# Mutating an antibody Fv against an archaeal cofactor biosynthesis domain

The target was a dinitrogenase iron-molybdenum cofactor biosynthesis domain-containing protein from a Candidatus Woesearchaeota archaeon. Its site combined glycine-rich loops with neighbouring helices. All structures and binding outcomes here were computed, not measured.

Target: MKIAIAAQGTDKTSKVSERGGRAPYYLIFEDGELIEAFKNPFATGGGGAGFAVPKALAQKGVEKVIGKQFGGNMLRAMEETGIVMAETTEQTVEEALKD

Starting Fv: VH: QVQLVQSGAEVKKPGSSVKVSCKASGGLSGNYAVSWVRQAPGQGLEWMGWIFLVWSLTNYAQKFQGRVIITADESSNTAYMELNSLKSEDTAVYYCAKKDDDDDDSDNENDYGPLDIWGQGTMVTVSS VL: DIVLTQTPLSLPVSLGDQASISCRSSQSADPSNPSNLPHWYLQKPGQSPKLLIYKISNRYSGVPDRFSGSGSGTDFTLKISRVEAEDLGVYFCSQPDFRLRITFGAGTKLELK

Folding the sequences together gives this model.
């Protein structure tokens, strides 16, 4: 199962991002192993992140996204693409991974 | 400040394909979409699709799904629209258009702006 | 997809008249979701469309203050307080959806009587 976590940095000690659609990175895990630190150019600008980011993650085969907060268009886009979204109260990526 | 300059007019036979180019003189930021819009003679505007250069992410209008391919070449700051299996009703002016990326960024991840920069249009005529 | 219905489709005027163009949307516009707010474009004969009003009521740079936009919910209006010759052409409303797919209204031709 491919899981993406909205992250401030590139490794699992990083903080979970407060912004689900404008996180600097999405850390992609497969079977608990980090396989990609996916850089998000929408973190600092551009319009339409709420749709563009879920679409890009779906194209990578991501099945679940973990973050602190998601915008309404991003929630709708994840629902349409079949991505399960989950909110976490954990502070770090490695903590959020343990479900 | 960005200008969109499109390739010249084309005359095509039914069943063939056309590929229109759109070069951005001021560059293309990967996190801003380029849209393609067409207008048949005497008709309204019809959105065909967009591309974000980052990830080559595309979205197409249902009417054109399967016939349109939108691509981009980041090194040349050029977007392309290819329309296949041309029919006489595809006779139109084809525009590229985008949001100007000089505007202030919004913290709202759902924010998406208007098409404020338009190319000059490319007339494509499909005739037997 | 969003459906936009413009009325009237043809609006004959004399110079100096007030003009009003309506756009009705199948999707309610919510100001808290600015990516889905409607816009207005003018296309003069032989030219590309030009942005006039964005996100319901904001005049684009260089647009004269005789143009104003208003509306809420599903009903939006473009007004021209005193029509000038340079205002003649076809007006389109437009609205993106949450997938950033764009709908245009059919257009309103502003023309001399």
């Amino acid at each position: 199962m491919k899981i993406a976590i909205a992250a401030q940095g590139t490794d699992k000690t990083s903080k979970v991002s407060e912004r689900g659609g404008r996180a600097p990175y999405y850390l992609i895990f497969e079977d608990g192993e980090l396989i990609e630190a996916f850089k998000n150019p929408f973190a600092t600008g551009g319009g339409g992140a709420g749709f563009a980011v879920p679409k890009a993650l779906a194209q990578k085969g991501v099945e679940k996204v973990i973050g602190k907060q998601f915008g309404g268009n991003m929630l709708r886009a994840m629902e349409e693409t079949g991505i399960v979204m989950a909110e976490t109260t954990e502070q770090t990526v490695e903590e959020a991974l343990k479900d | 400040q960005v200008q969109l300059v499109q390739s010249g007019a084309e005359v095509k036979k039914p069943g063939s394909s056309v590929k229109v180019s759109c070069k951005a003189s001021g560059g293309l930021s990967g996190n801003y979409a380029v849209s393609w819009v067409r207008q048949a003679p005497g008709q309204g505007l019809e959105w065909m699709g967009w591309i974000f250069l980052v990830w080559s992410l595309t979205n197409y209008a249902q009417k054109f799904q399967g016939r349109v391919i939108i691509t981009a070449d980041e090194s040349s700051n050029t977007a392309y629209m290819e329309l296949n299996s041309l029919k006489s009703e595809d006779t139109a002016v084809y525009y590229c258009a985008k949001k100007d990326d000089d505007d202030d960024d919004s913290d709202n991840e759902n924010d998406y702006g208007p098409l404020d920069i338009w190319g000059q249009g490319t007339m494509v005529t499909v005739s037997s | 997809d969003i459906v936009l219905t413009q009325t009237p489709l043809s609006l004959p005027v004399s110079l100096g008249d007030q003009a009003s163009i309506s756009c009705r949307s199948s999707q309610s516009a919510d100001p808290s979701n600015p990516s889905n707010l409607p816009h207005w474009y003018l296309q003069k004969p032989g030219q590309s469309p030009k942005l006039l009003i964005y996100k319901i009521s904001n005049r684009y740079s260089g647009v004269p203050d005789r143009f104003s936009g208003s509306g809420s919910g599903t009903d939006f209006t473009l007004k021209i307080s005193r029509v000038e010759a340079e205002d003649l052409g076809v007006y389109f409303c437009s609205q993106p959806d949450f997938r950033l797919r764009i709908t245009f209204g059919a257009g309103t031709k502003l023309e001399l009587k």

HC and LC mark the binder's heavy and light chains, and unprefixed residues are the target's. Numbering runs sequentially along each chain. Each step mutated the parent, the best design so far.

## Step 1: HC N31Y, HC E109K, LC S35N

Given these mutations, predicted binding dropped sharply, and no reliable pose emerged. HC Glu109 had hydrogen-bonded to the Gly21 and Gly71 backbones, HC Asn31 to those of Pro41 and Gly45, and LC Ser35 to Asn73. Lysine cannot accept hydrogen bonds as glutamate does, which may have contributed.

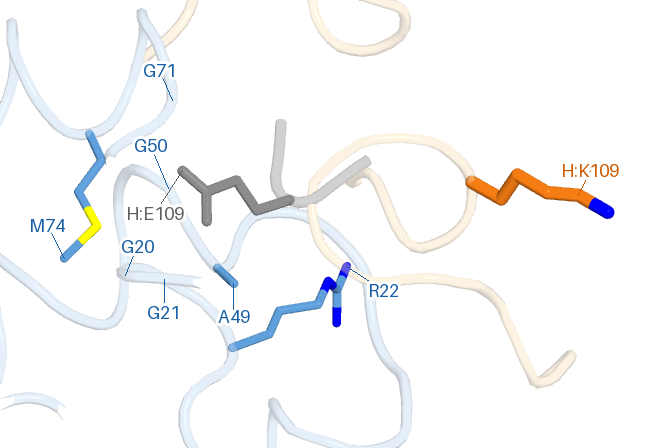
HC E109K (old side chain gray, new orange) near Gly21 and Gly71 (target blue), with the variant laid onto the parent's pose. Only one of the repeated predictions is pictured each time, with dashes for its possible hydrogen bonds; only those that persist from model to model count as bonds in the text.

## Step 2: HC Y32W, HC N110P, HC D111S, LC N33E

Modelled binding by this variant trailed the parent's badly, leaving its placement uncertain. HC Tyr32 had contacted Gly46, HC Asp111 had paired backbones with Gly48, and HC Asn110 and LC Asn33 had hydrogen-bonded to Asn73. Proline may have distorted CDR-H3.

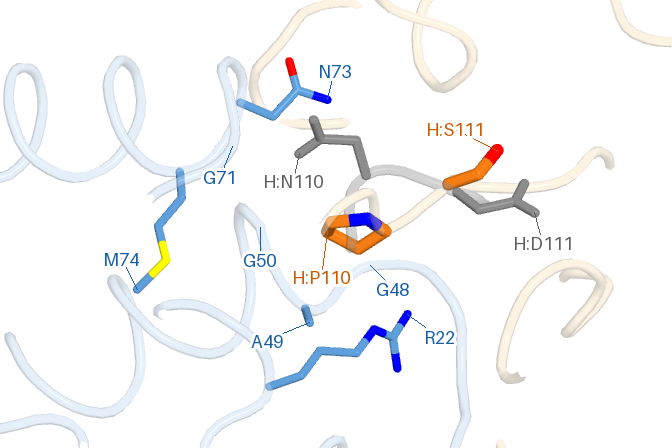
HC N110P and D111S near Gly48 and Asn73.

## Step 3: HC F52R, HC D105N, LC L100F

This variant was a much weaker predicted binder, with no dependable pose. HC Phe52 had rested against Phe42 and Ala52, a nonpolar patch probably ill suited to arginine. LC Leu100 had met Gly48 and Phe51, while HC Asp105 only grazed Gly46.

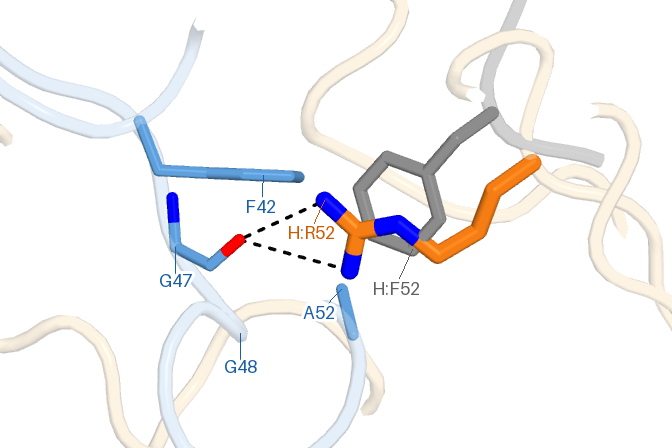
HC F52R near Phe42 and Ala52.

## Step 4: HC F52Y, LC P96G, LC L100M

These mutations left the binder gripping more tightly in the model, and all were carried forward. HC Tyr52 kept the Phe42 and Ala52 packing and added a hydrogen bond to the Gly47 backbone, plausibly contributing to the gain. LC Met100 preserved leucine's contacts, and LC position 96 stayed off the target. HC Glu109 lost its packing against Gly71.

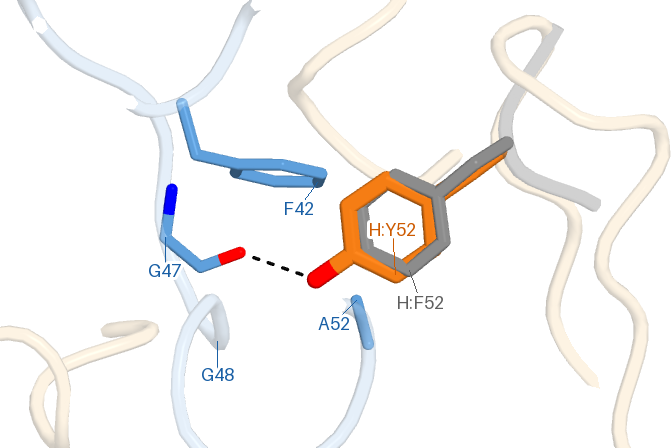
HC F52Y near Phe42, Gly47 and Ala52.

## Step 5: HC L57N, HC S106T, HC D111A

This trio appeared to impair predicted binding severely, and the complex could not be placed reliably. HC Leu57 had lain against Ala52 and Lys55, where asparagine would offer less nonpolar surface. HC Ser106 had lacked a steady contact, and HC Asp111 had bonded through its backbone.

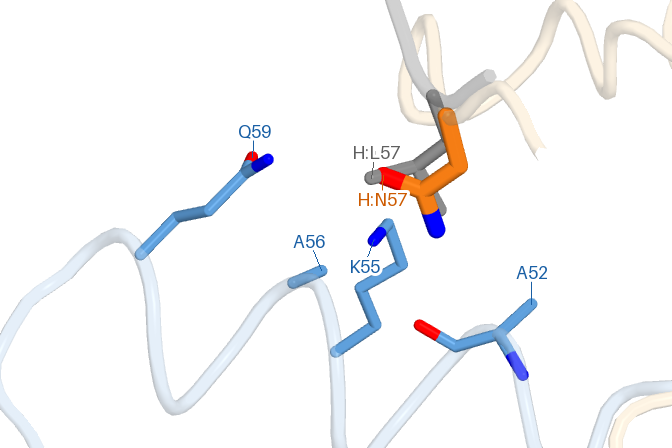
HC L57N near Ala52 and Lys55, with the variant laid onto the parent's pose.

## Step 6: HC S106G, HC E109P, HC Y112V, LC N33R

The computed call for these mutations was greatly weakened binding, without a trustworthy pose. HC Glu109 had paired backbones with Ala49 and Gly50, which proline, lacking an amide hydrogen, could disrupt. The contacts of HC Tyr112 with Gly47 and LC Asn33 with Asn73 were also at stake.

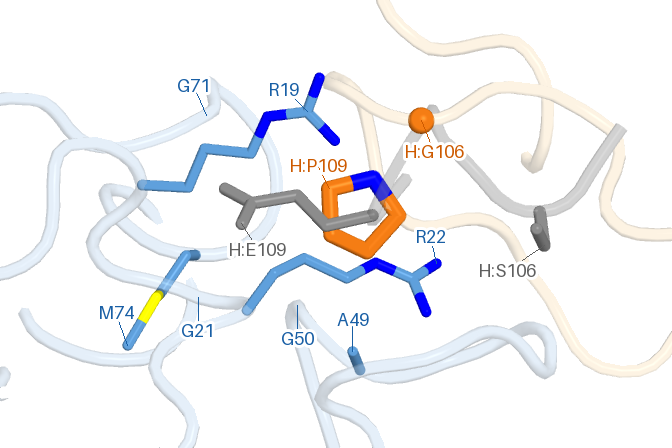
HC E109P and S106G near Arg19, Gly21, Ala49 and Gly50.

## Step 7: HC T58P, HC S106H, HC Y112W

With these mutations, predicted binding fell. HC Pro58 and HC His106 gained backbone hydrogen bonds to Lys55 and Arg22, respectively, and HC Trp112 still met Gly47. However, HC Asn31 and HC Tyr32 lost their hold on Gly46, perhaps outweighing those gains.

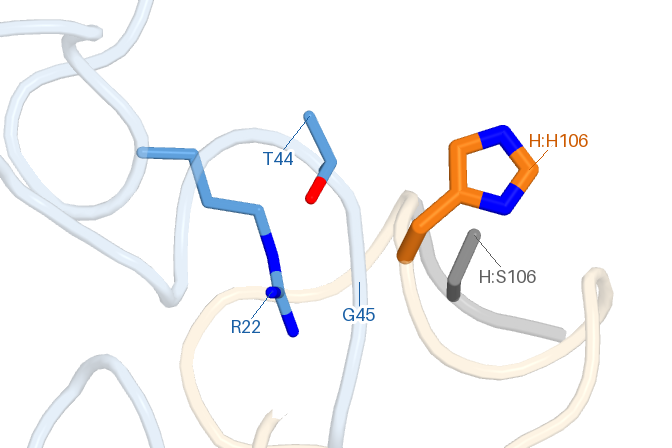
HC S106H near Arg22, Thr44 and Gly45.

## Step 8: HC D104Y, HC S106P, HC D107Y, HC N110D

Predicted binding by this variant surpassed the parent's, and it became the new parent. HC Tyr104 packed against Arg22, Thr44 and Gly45, where aspartate had made no steady contact. HC Pro106 took over the backbone bond to Arg19 from HC position 107, and the HC Asp105 backbone reached Arg22.

HC Asp110 kept the Asn73 contacts and added Gly71 packing and a Gly72 backbone hydrogen bond. A carboxylate may suit the exposed amides at this helix start, although no mutation was tested alone.

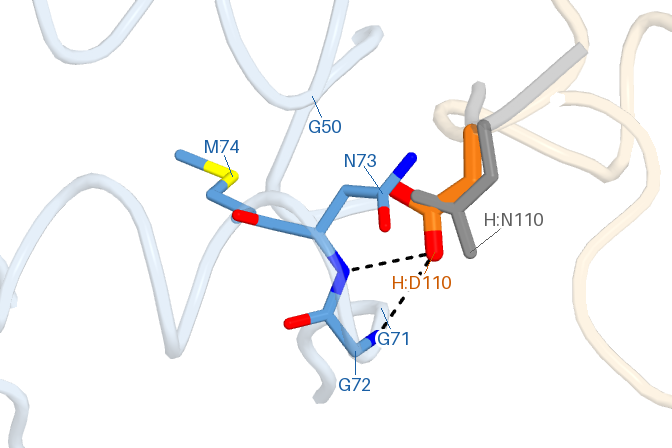
HC N110D near Gly71, Gly72 and Asn73.

## Step 9: HC N31Y, HC D105W, HC N108Y, HC E109L

Set against the parent, this variant was a weaker predicted binder. HC Leu109 kept none of glutamate's extensive contacts, suggesting that this position needed polarity. HC Tyr31 lost the hydrogen bonds to Pro41 and Gly45. HC Trp105 and HC Tyr108 found no steady partner, and HC Tyr104 disengaged.

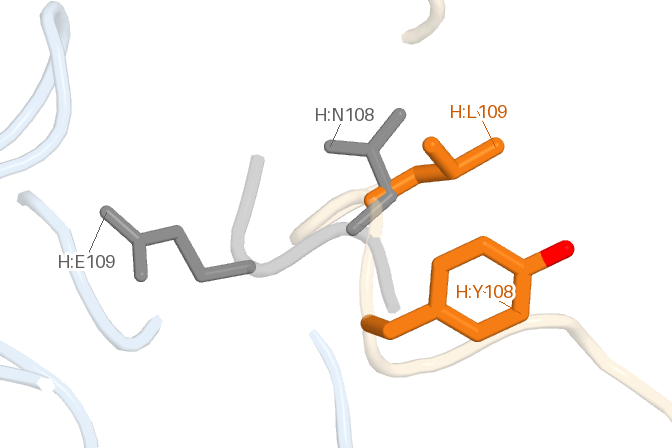
HC E109L and N108Y, with the parent laid onto the new pose and no target residue close enough to draw.

## Step 10: HC Y32F, HC L57S, LC S35R

These mutations left modelled binding far looser and the pose unresolved. Phenylalanine lacked the hydroxyl with which HC Tyr32 probably bonded to Gly46. Serine offered little to replace HC Leu57's packing, and arginine may have crowded Asn73.

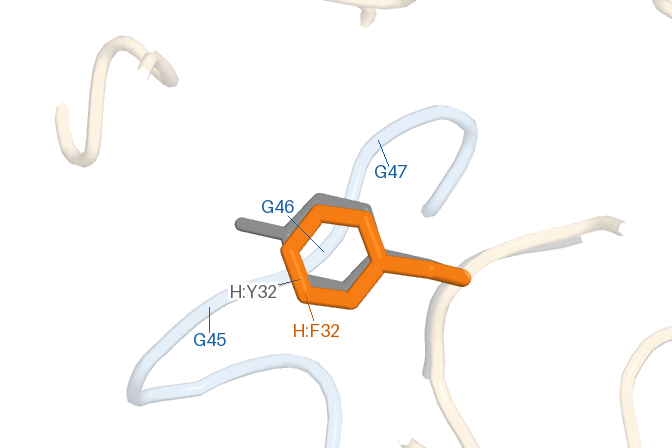
HC Y32F near Gly45, Gly46 and Gly47.

## Step 11: HC W55E, HC P106Q, LC F98T, LC R99N

This set appeared to damage predicted binding heavily, yielding no credible pose. HC Trp55 had covered Phe38, Pro41, Phe42, Val53 and Ala56, an unlikely home for a charge. The set also removed the LC Phe98 ring from Phe51, Asn73 and Arg76, and the LC Arg99 charge that had paired with Glu80.

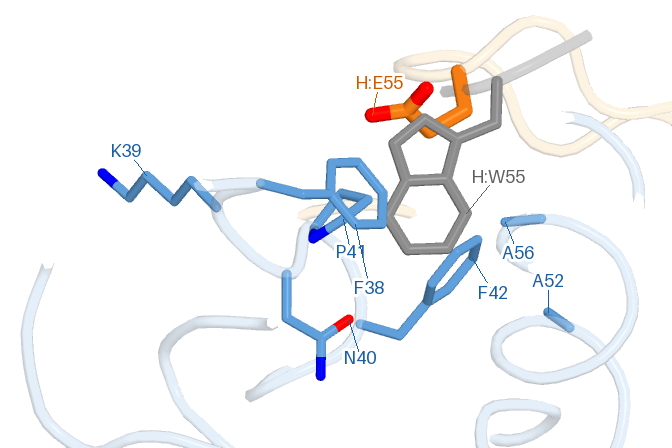
HC W55E near Phe38, Pro41, Phe42 and Ala56.

## Step 12: HC Y104N, HC D110H, HC D111H

For these mutations, the computed call was much weaker binding, with the pose undetermined. HC Asp110 had bonded to the Gly72 and Asn73 backbones and HC Asp111 to Gly48. Bulkier histidines may have fitted poorly against these loops.

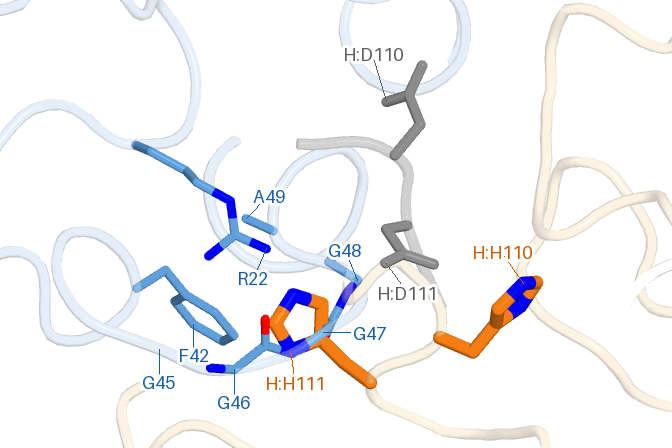
HC D110H and D111H near Gly47, Gly48 and Ala49, with the variant laid onto the parent's pose.

## Step 13: HC N59S, HC Y104E, HC D110T, HC D111N

Given these mutations, predicted binding dropped steeply. HC Thr110 and HC Asn111 lost their hydrogen bonds and only brushed the target, while HC Ser59 and HC Glu104 made no steady contact. HC Glu109 also lost some packing, suggesting that the aspartates had helped seat this stretch of CDR-H3.

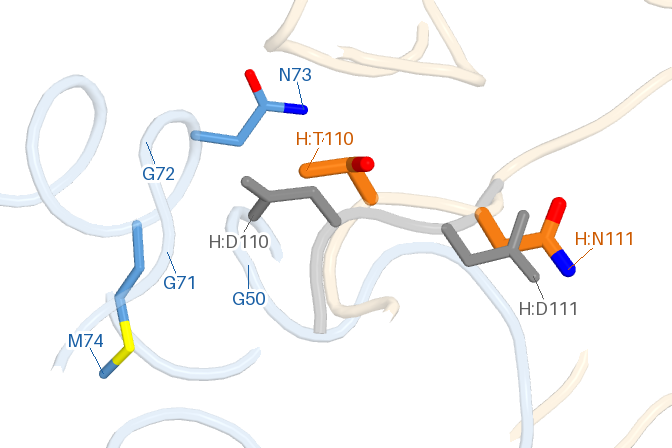
HC D110T and D111N near Gly71, Gly72 and Asn73.

## Step 14: HC Y104F, HC D105F, HC N108Y, HC Y112F

Modelled binding by this variant trailed the parent's. HC Phe104 and HC Phe105 lost hold of Arg22, HC Tyr108 and HC Phe112 merely skimmed the surface, and HC Pro106 released Arg19. The new rings apparently found little to pack against.

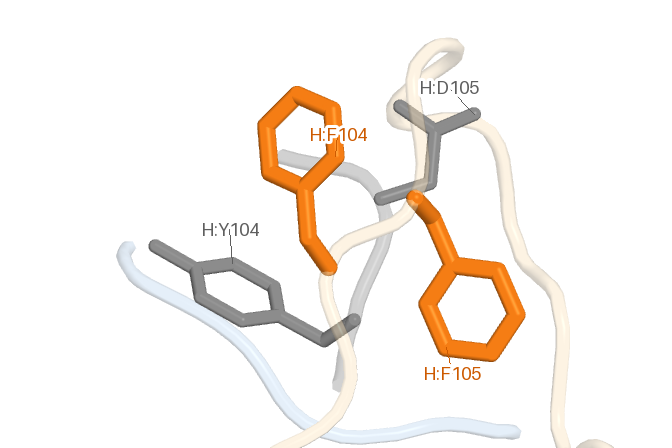
HC Y104F and D105F, with the parent laid onto the new pose and no target residue close enough to draw.

## Step 15: HC L53P, HC W55F, HC Y104D, LC M100I

This variant was a roughly equivalent predicted binder, and the parent was retained. HC Phe55 covered most of tryptophan's patch, trading Val53 for Ala52. LC Ile100 kept methionine's contacts, and HC Pro53 stayed off the target. HC Asp104 lost tyrosine's packing, perhaps offset by new hydrogen bonds from HC Asp110 to Asn73 and Met74.

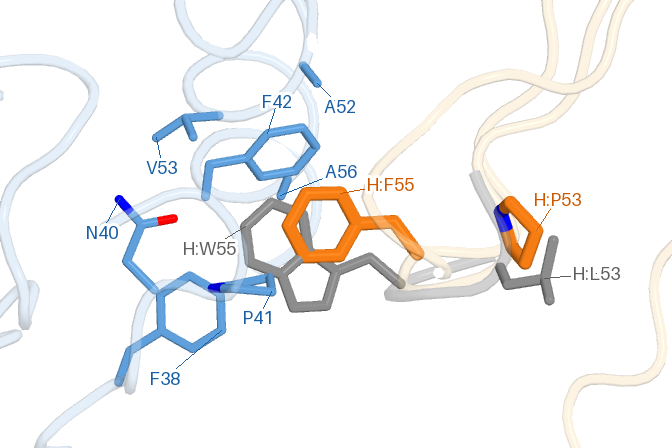
HC W55F and L53P near Phe38, Pro41, Phe42 and Ala56.

## What the target wanted

The best design came from step 8, included the step 4 mutations, and was predicted to bind far better than the start.

Final Fv: VH: QVQLVQSGAEVKKPGSSVKVSCKASGGLSGNYAVSWVRQAPGQGLEWMGWIYLVWSLTNYAQKFQGRVIITADESSNTAYMELNSLKSEDTAVYYCAKKDDDDYDPYNEDDYGPLDIWGQGTMVTVSS VL: DIVLTQTPLSLPVSLGDQASISCRSSQSADPSNPSNLPHWYLQKPGQSPKLLIYKISNRYSGVPDRFSGSGSGTDFTLKISRVEAEDLGVYFCSQGDFRMRITFGAGTKLELK

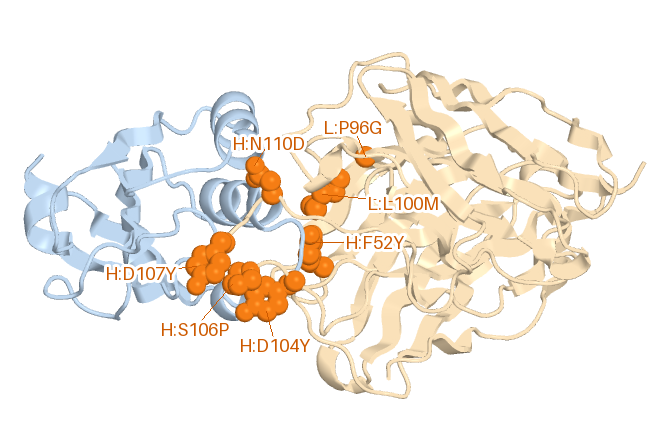
The final complex, with the target pale blue, the binder pale orange and mutated side chains as orange spheres.

The predictions favored nonpolar packing on the helical face: tyrosine at HC 52, tryptophan or phenylalanine at HC 55, leucine at HC 57, and a non-aromatic hydrophobe at LC 100. LC Phe98 and LC Arg99 lay against Phe51, with the arginine also pairing with Glu80.

Along the glycine-rich loops, they favored hydrogen bonding to exposed backbone through HC Asn31, HC Tyr32, HC Glu109, HC Asp110 and HC Asp111, with LC Asn33 and LC Ser35 holding Asn73. HC Tyr104 added packing but appeared dispensable.

Combinations that put charged or small polar residues on the nonpolar patch, or replaced HC Glu109, HC Asp110 or HC Asp111, fared poorly and looked best avoided. Because mutations always came in groups, each positional preference remained an inference.